Fitting a helical minibinder to a bacterial ferredoxin subunit

How does a small helical protein cover a surface where greasy side chains sit among hydroxyls, amides and charges? Burying nonpolar groups is generally favorable, but polar groups that lose their water need new partners. This is the problem posed by a site of strands and loops on the target, a Bacteroidota ferredoxin subunit of nitrite reductase or a ring-hydroxylating dioxygenase.

Target sequence: MRPVKSIYSLLACLVFLACSKDTQQRNPFLPEIGFRFDINLNLPLYSPLLTQGNPVFLDNAAVGIRGVFVMNTGFELYRAFEASCPNHAPNSCSTLELDGQVARCSCEDYEYSLFTGQMLNRPDTEERLYDLLEYRANRSGNIVTIQN

Starting minibinder, 93 residues: SEPDFLVDAIDYALAETPEEKRKYREEVKEAFEKIVERFKDKSKEELLEEARKTWPKFVKVDKKYFEKEYGVTEEGFEEAGKLLIDVFKEVMQ

Modelled complex:
Amino acid sequence: MRPVKSIYSLLACLVFLACSKDTQQRNPFLPEIGFRFDINLNLPLYSPLLTQGNPVFLDNAAVGIRGVFVMNTGFELYRAFEASCPNHAPNSCSTLELDGQVARCSCEDYEYSLFTGQMLNRPDTEERLYDLLEYRANRSGNIVTIQN
Amino acid sequence: SEPDFLVDAIDYALAETPEEKRKYREEVKEAFEKIVERFKDKSKEELLEEARKTWPKFVKVDKKYFEKEYGVTEEGFEEAGKLLIDVFKEVMQ
């Protein structure tokens, strides 16, 4: 039985060492793209982010591949996930849909946690299936910066 | 990166040795010390209430994953939830 956190620690170290961001692709279906978007928490559109478990969808062509889901996971610890399903190239059904704190792919009905980014309903198969592509989310004052 | 006290509490419940349990308990404590410092203008009761509300929402969403992939039992989720509250109260003393 393996500790869940050891996977996170390894990924965090890799992201830190790759501060240059110049060639690493974490997911075989999704390109790495650079972007930065500042969320102003004083705007009513973003007020759901003031409390835990209320995601917002950044539906903006300049943010992520198909947009980004952002959620306060408690105590203003924000997480940001790519809205394109991580298990196939972007197509007509692959933009994830929110259902509470779950993002669902309508192509295959895959479900992903917005608390952890993990696939929740992984089928019993030998095929490698990926969790959500995560972006950085950091709060300073009333601004949450989402970036890759 | 930001500490993830929710996952640390699960790792506590999964830990098989007293040494590992102490490690994850300390990581939860460190995360809460940072939270208390960040929110100095909030009451201790408000912060504790947020912890009490956050844990059940997380469990509702992620329980099936942790049961299937890591074998966390119902007792394990209860142990992890109790740890969070006990450690948070300790930090606020």

All structures and binding outcomes described here are computed predictions, not experimental measurements. Each candidate is made from the working design, meaning the best so far, and compared with it. Its changes are carried forward only if it ranks better.

1. What does Ala51→Met do in the binder's third helix? The candidate ranks better and becomes the working design. Both side chains lie against Phe75, in a loop of the target. The longer, flexible methionine probably fills the space beside the ring more fully than alanine's methyl group can.

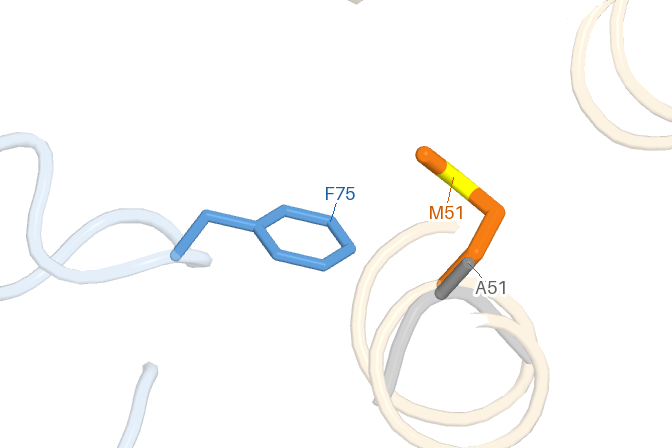
Ala51→Met beside target Phe75, with the old side chain in gray, the new one in orange and the target in blue. The close-ups each come from a single predicted structure, whose polar contacts are dashed; the description keeps to bonds found in a majority of the models.

2. How do Phe5→Thr in helix 1 and Asp62→Leu in helix 3 fare together? They rank far worse. Phe5 rests on target Phe75 and Leu77, while threonine finds no lasting contact. Leu62 touches target Ser113 and Leu120 but cannot replace aspartate's hydrogen bonds to Ser113 and Thr116. The binder shifts, its Asp4 parting from target Arg79 and its Leu6 from target Phe115. Either change could be responsible.

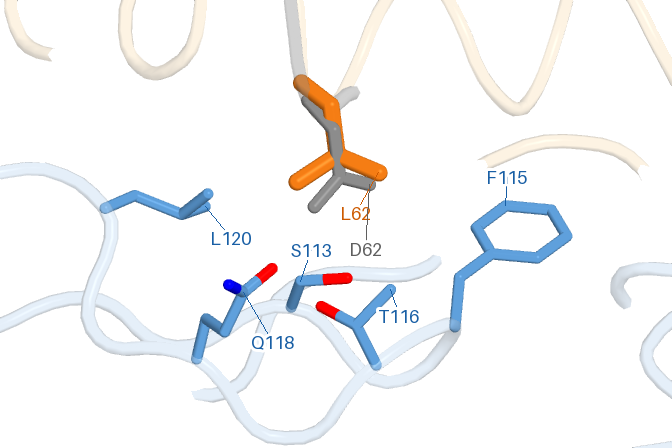
Asp62→Leu with target Ser113, Phe115, Thr116, Gln118 and Leu120.

3. What about Phe39→Leu in helix 2 with Thr54→Ser in helix 3? The ranking hardly moves, so neither is kept. Leucine preserves phenylalanine's contacts with target Phe75 and Glu76. Ser54 meets target Gln52, which threonine only grazes, and hydrogen-bonds to it through its own backbone. Binder Arg38 and Lys42 gain polar contacts while Phe5 and Leu6 give up some packing, and these effects may cancel.

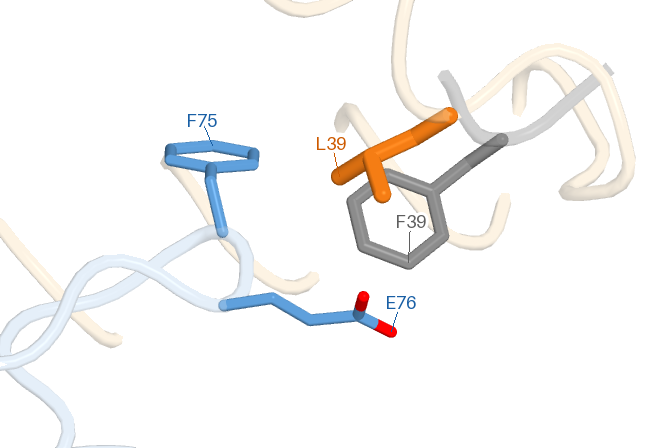
Phe39→Leu next to target Phe75 and Glu76.

4. What follows from Phe66→Pro in helix 3? This candidate ranks far worse. Phe66 only brushes target Gln118, and proline has no steady partner, so little direct contact is at stake. More likely proline, which lacks a backbone amide hydrogen, distorts the helix. The binder settles in a different position and, despite some new contacts, loses the hydrogen bonds from Asp62 to target Ser113 and Thr116.

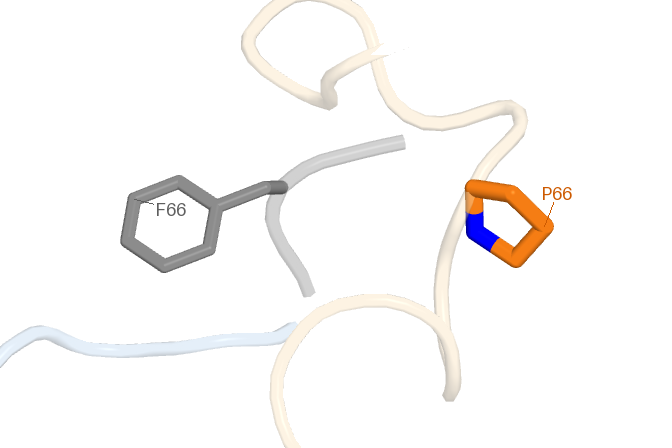
Phe66→Pro, with the earlier binder superimposed on the candidate's pose.

5. Where do Phe39→Arg in helix 2 and Phe58→Ile in helix 3 leave the design? It ranks worse. Arginine forms a salt bridge with target Glu76 but gives up the contact with Phe75, while isoleucine still reaches target Phe115. Binder Asp4, Leu6 and Lys57 also lose contacts. Poorer coverage of the target's rings may outweigh the new charge pair, though neither change is tested alone.

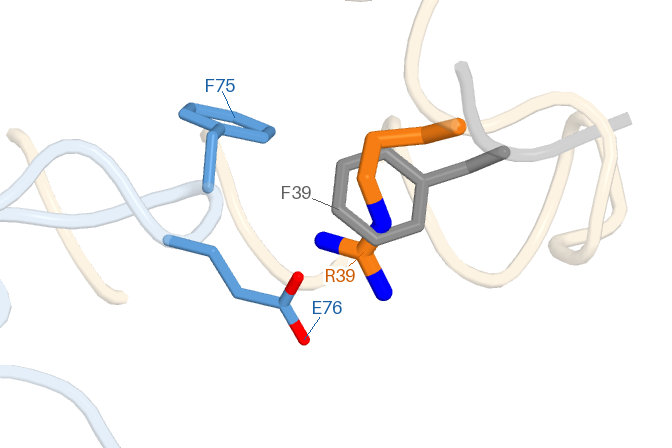
Phe39→Arg alongside target Phe75 and Glu76.

6. What happens when Phe39→Leu is paired with Tyr65→Ala in helix 3? The pair ranks better, and both changes enter the working design. The smaller side chains keep the same target neighbors: Phe75 and Glu76 for Leu39, Gln118 and Leu120 for Ala65. Binder Arg38 gains a hydrogen bond to the backbone of target Phe75, Asp62 gains one to Gln118, and Phe58 reaches target Thr116, although Leu6 leaves Phe115. Less bulk may let the helices seat more closely, but neither change can claim the credit alone.

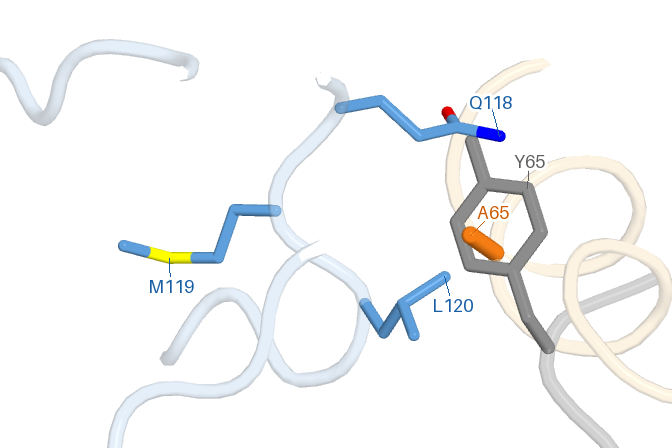
Tyr65→Ala near target Gln118, Met119 and Leu120.

7. What comes of Pro3→Gln in helix 1 with Phe88→Leu in helix 4? The result ranks better and is the new working design. Proline only skims target Leu77, whereas glutamine rests against it and hydrogen-bonds to the backbone of Tyr78 in the same strand. Leu88 keeps the contact with target Phe75, and binder Phe32 joins it there, while Asp4 loses its salt bridge to target Arg79. The gain could reflect the new hydrogen bond, repacking around the ring, or both.

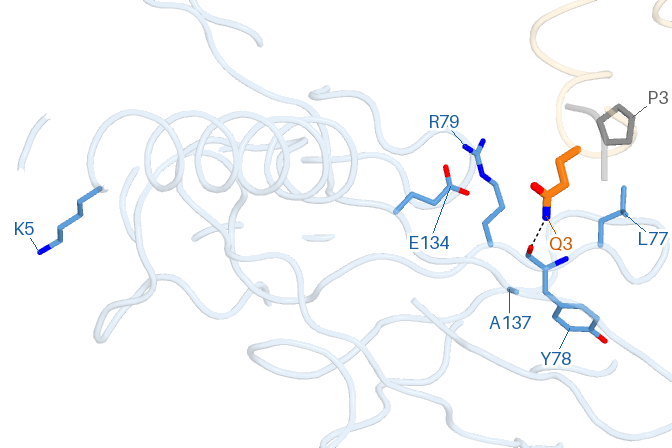
Pro3→Gln with nearby target residues, including Leu77, Tyr78 and Arg79.

8. How does the binder take Glu2→Lys in helix 1 and Leu47→Lys in helix 3? It ranks far worse. In the working design, Glu2 lies against target Leu77 and Leu47 against target Phe75. The candidate cannot be placed reliably on the target, so its contacts are unknown. Putting a charge into the nonpolar surroundings of Phe75 is a plausible cause, but the charge reversal at position 2 may also matter.

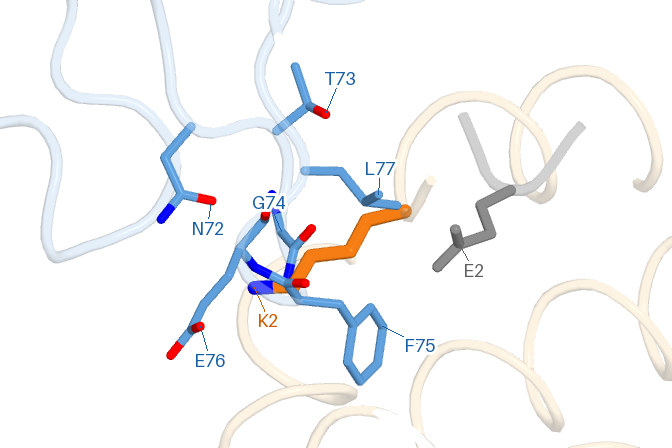
Glu2→Lys, overlaid on the working design's pose, with target residues Asn72 through Leu77.

9. What is the effect of Phe58→Leu by itself? The candidate ranks worse. Phenylalanine spans target Phe115 and Thr116, but leucine reaches only Phe115. Binder Phe32 also slips from target Phe75, and Asp62 loses its hydrogen bond to target Gln118. The broad aromatic ring seems to fit this loop better than a branched aliphatic chain, in keeping with the earlier candidate carrying Ile58.

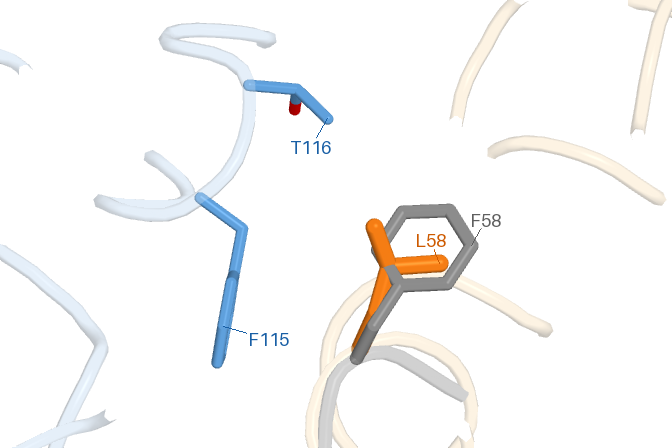
Phe58→Leu facing target Phe115 and Thr116.

10. How does Phe32→Ile in helix 2 compare? It ranks about level with the working design and is not kept. Phe32 touches target Phe75, while isoleucine has no consistent contact with the target. That contact appears dispensable, perhaps because other binder side chains already surround the ring.

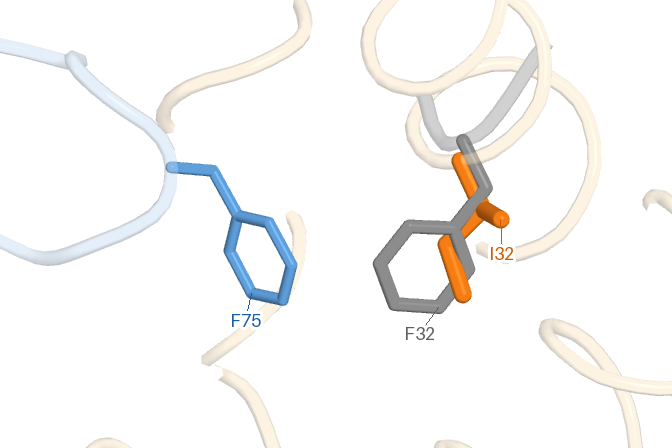
Phe32→Ile shown with target Phe75.

11. What do Glu2→Leu in helix 1 and Glu50→Arg in helix 3 bring? Together they rank worse. Position 2 stays against target Leu77. Arg50 still touches target Phe75 and adds a salt bridge to Glu76, but glutamate's hydrogen bond to the Phe75 backbone is gone. So are the bond from binder Arg38 to that backbone and the contact from Phe32. The backbone bonds may be worth more than an exposed charge pair, though Leu2 could share the blame.

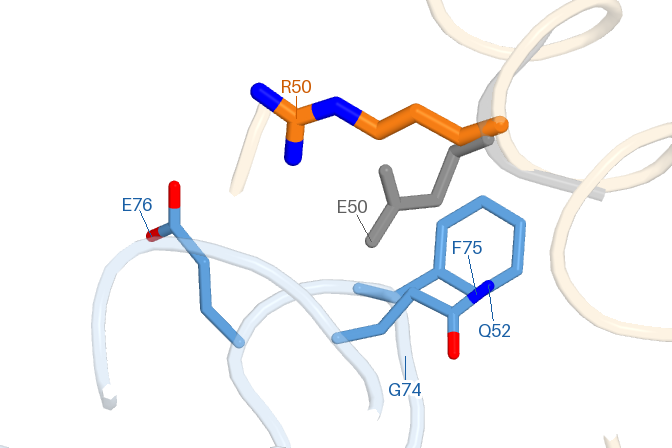
Glu50→Arg among target Gln52, Gly74, Phe75 and Glu76.

12. What about Glu50→Trp with Lys53→Gln, both in helix 3? This combination ranks worse. Position 53 hardly reaches target Gln52 with either side chain. Tryptophan lies against target Phe75 but, like arginine, fails to reproduce glutamate's hydrogen bond to its backbone. The shared loss suggests that this bond matters, although neither candidate changes position 50 alone.

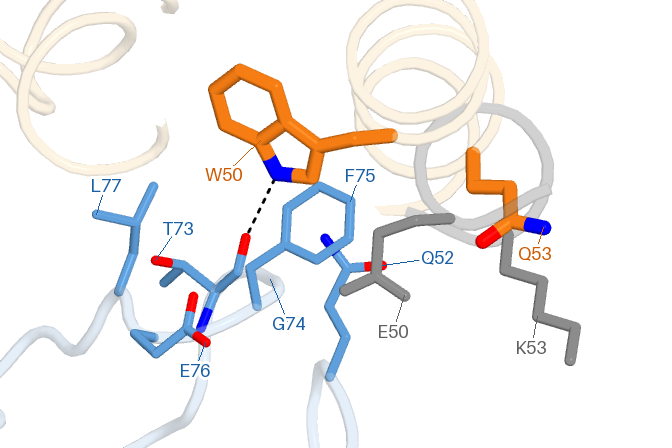
Glu50→Trp and Lys53→Gln with target Gln52 and Thr73 through Leu77.

13. What does Val61→Ile do in helix 3? The ranking is essentially unchanged, and valine stays. Isoleucine retains valine's contacts with target Ser113 and Phe115 and extends to Gln101, Val102 and Leu120. Touching more of the target does not necessarily strengthen predicted binding, and the contacts do not explain why it brings nothing here.

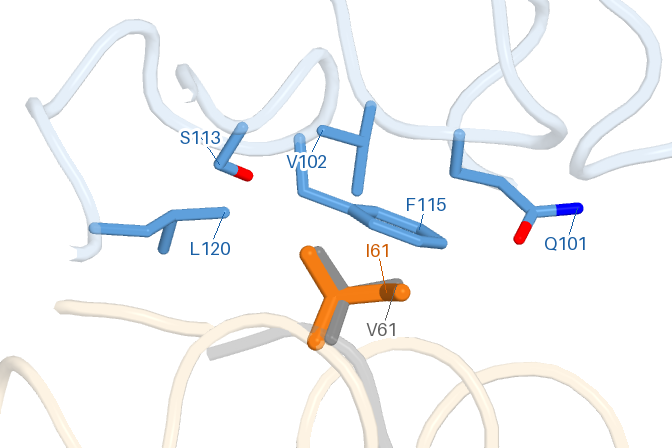
Val61→Ile amid target Gln101, Val102, Ser113, Phe115 and Leu120.

14. How does Met51→Leu turn out? It ranks about the same, so methionine remains. Both residues sit against target Phe75. Given methionine's earlier advantage over alanine, the position seems to call for enough nonpolar bulk without demanding one particular shape.

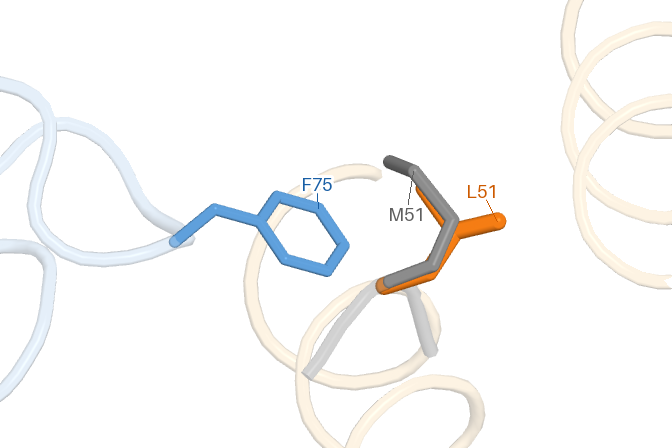
Met51→Leu beside target Phe75.

15. What happens with Ile35→Ala in helix 2? This single change ranks far worse. Isoleucine bridges target Phe75 and Leu77, while alanine touches only Phe75, probably leaving a hollow in the nonpolar interface. Farther away, binder Asp62 loses its bond to target Gln118, and Lys68 its salt bridge to target Asp124. New hydrogen bonds from binder Arg38 and Glu69 do not make up the difference.

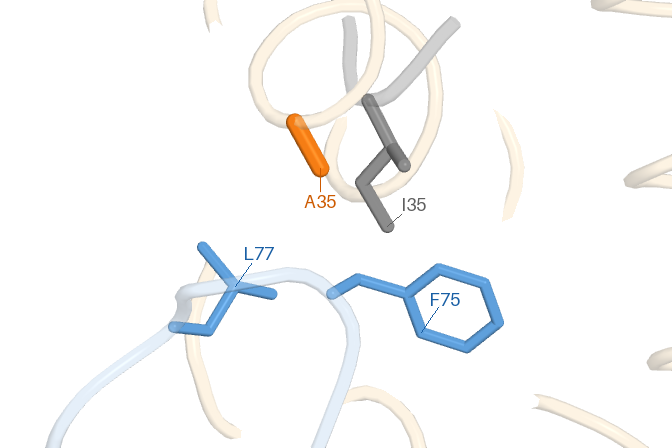
Ile35→Ala with target Phe75 and Leu77.

16. Where does Met51→Ala with Thr54→Gln stand? It ranks far worse. Met51 covers target Phe75, and Thr54 lies at the fringe of target Gln52, Thr73, Gly74 and Phe115, but no dependable bound arrangement emerges for the candidate. Alanine undoes an earlier gain, yet the starting design has a defined interface with it. Crowding by the longer glutamine may therefore contribute, though this is uncertain.

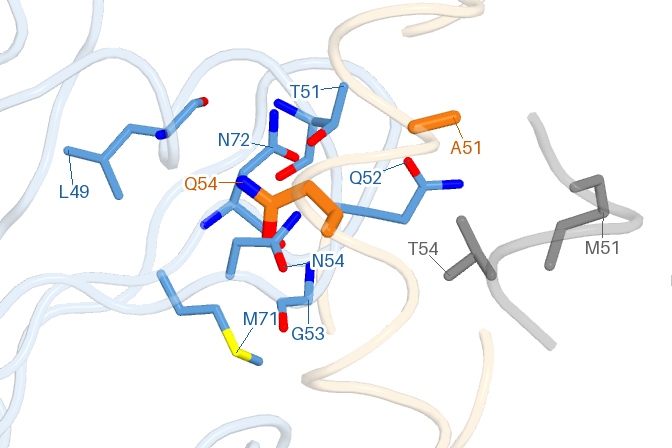
Met51→Ala and Thr54→Gln, overlaid on the working design's pose, near target residues including Gln52, Met71 and Asn72.

17. How does Phe5→Trp fare alongside Phe58→Leu? The candidate ranks worse. Tryptophan keeps phenylalanine's contact with target Phe75 but misses Leu77, and Leu58 again falls short of target Thr116. Binder Lys42, Asp62 and Phe66 gain contacts, but Phe32 again leaves target Phe75 and Asp62 loses its bond to Gln118. Since Phe58→Leu alone also ranks worse, tryptophan's own effect is unclear.

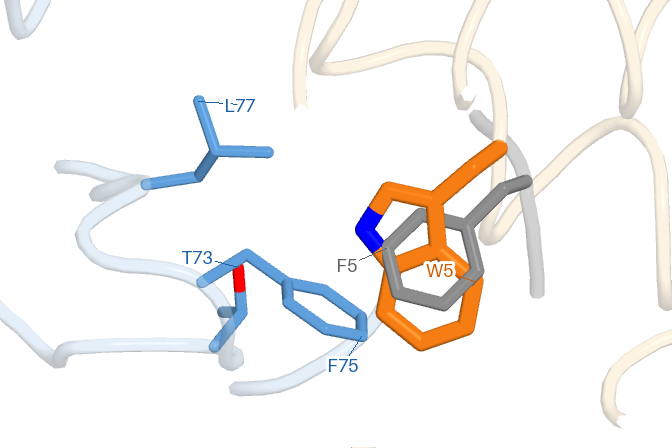
Phe5→Trp near target Thr73, Phe75 and Leu77.

The best design overall is candidate 7, which carries Pro3→Gln, Phe39→Leu, Ala51→Met, Tyr65→Ala and Phe88→Leu. It ranks far better than the start, and its interface is predicted with confidence.

Final sequence: SEQDFLVDAIDYALAETPEEKRKYREEVKEAFEKIVERLKDKSKEELLEEMRKTWPKFVKVDKKAFEKEYGVTEEGFEEAGKLLIDVLKEVMQ

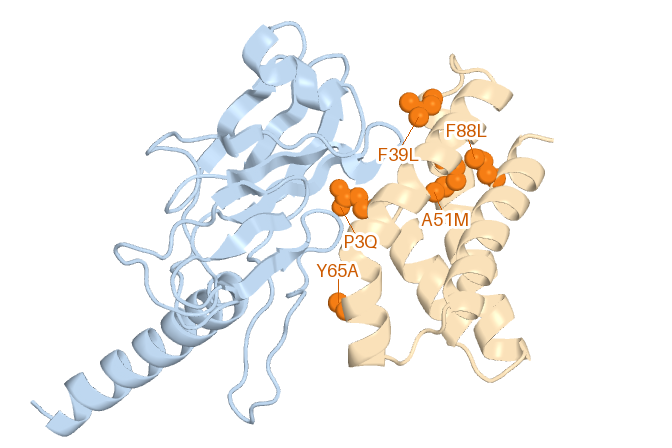
The whole final complex, with the target in pale blue, the binder in pale orange and the side chains that differ from the start as orange spheres.

What, then, does this target want from a binder? The predictions favor a nonpolar pocket around target Phe75, lined by binder Phe5, Ile35, Leu39, Leu47, Met51 and Leu88, with Phe5 and Ile35 also covering target Leu77. The clearest evidence is for bulk at positions 35 and 51, with methionine or leucine serving at the latter. At target Phe115, they favor phenylalanine at binder position 58 and either valine or isoleucine at 61. Positions 32, 39, 65 and 88 do not appear to need aromatic rings.

Around these patches, the better-ranked designs offer polar partners. Binder Gln3, Arg38, Glu50, Lys57 and Lys68 hydrogen-bond to the target's backbone, Lys68 also pairs with target Asp124, and Asp62 bonds to target Ser113, Thr116 and Gln118. None of these binder residues is tested alone, so their individual worth is an inference.

The predictions disfavor alanine at 35 or 51, leucine at 58 and proline at 66 within helix 3. Less certainly, because the changes come in pairs, they also disfavor placing charges in the pocket around target Phe75 and trading the hydrogen bonds of Glu50 or Asp62 for extra bulk or a salt bridge.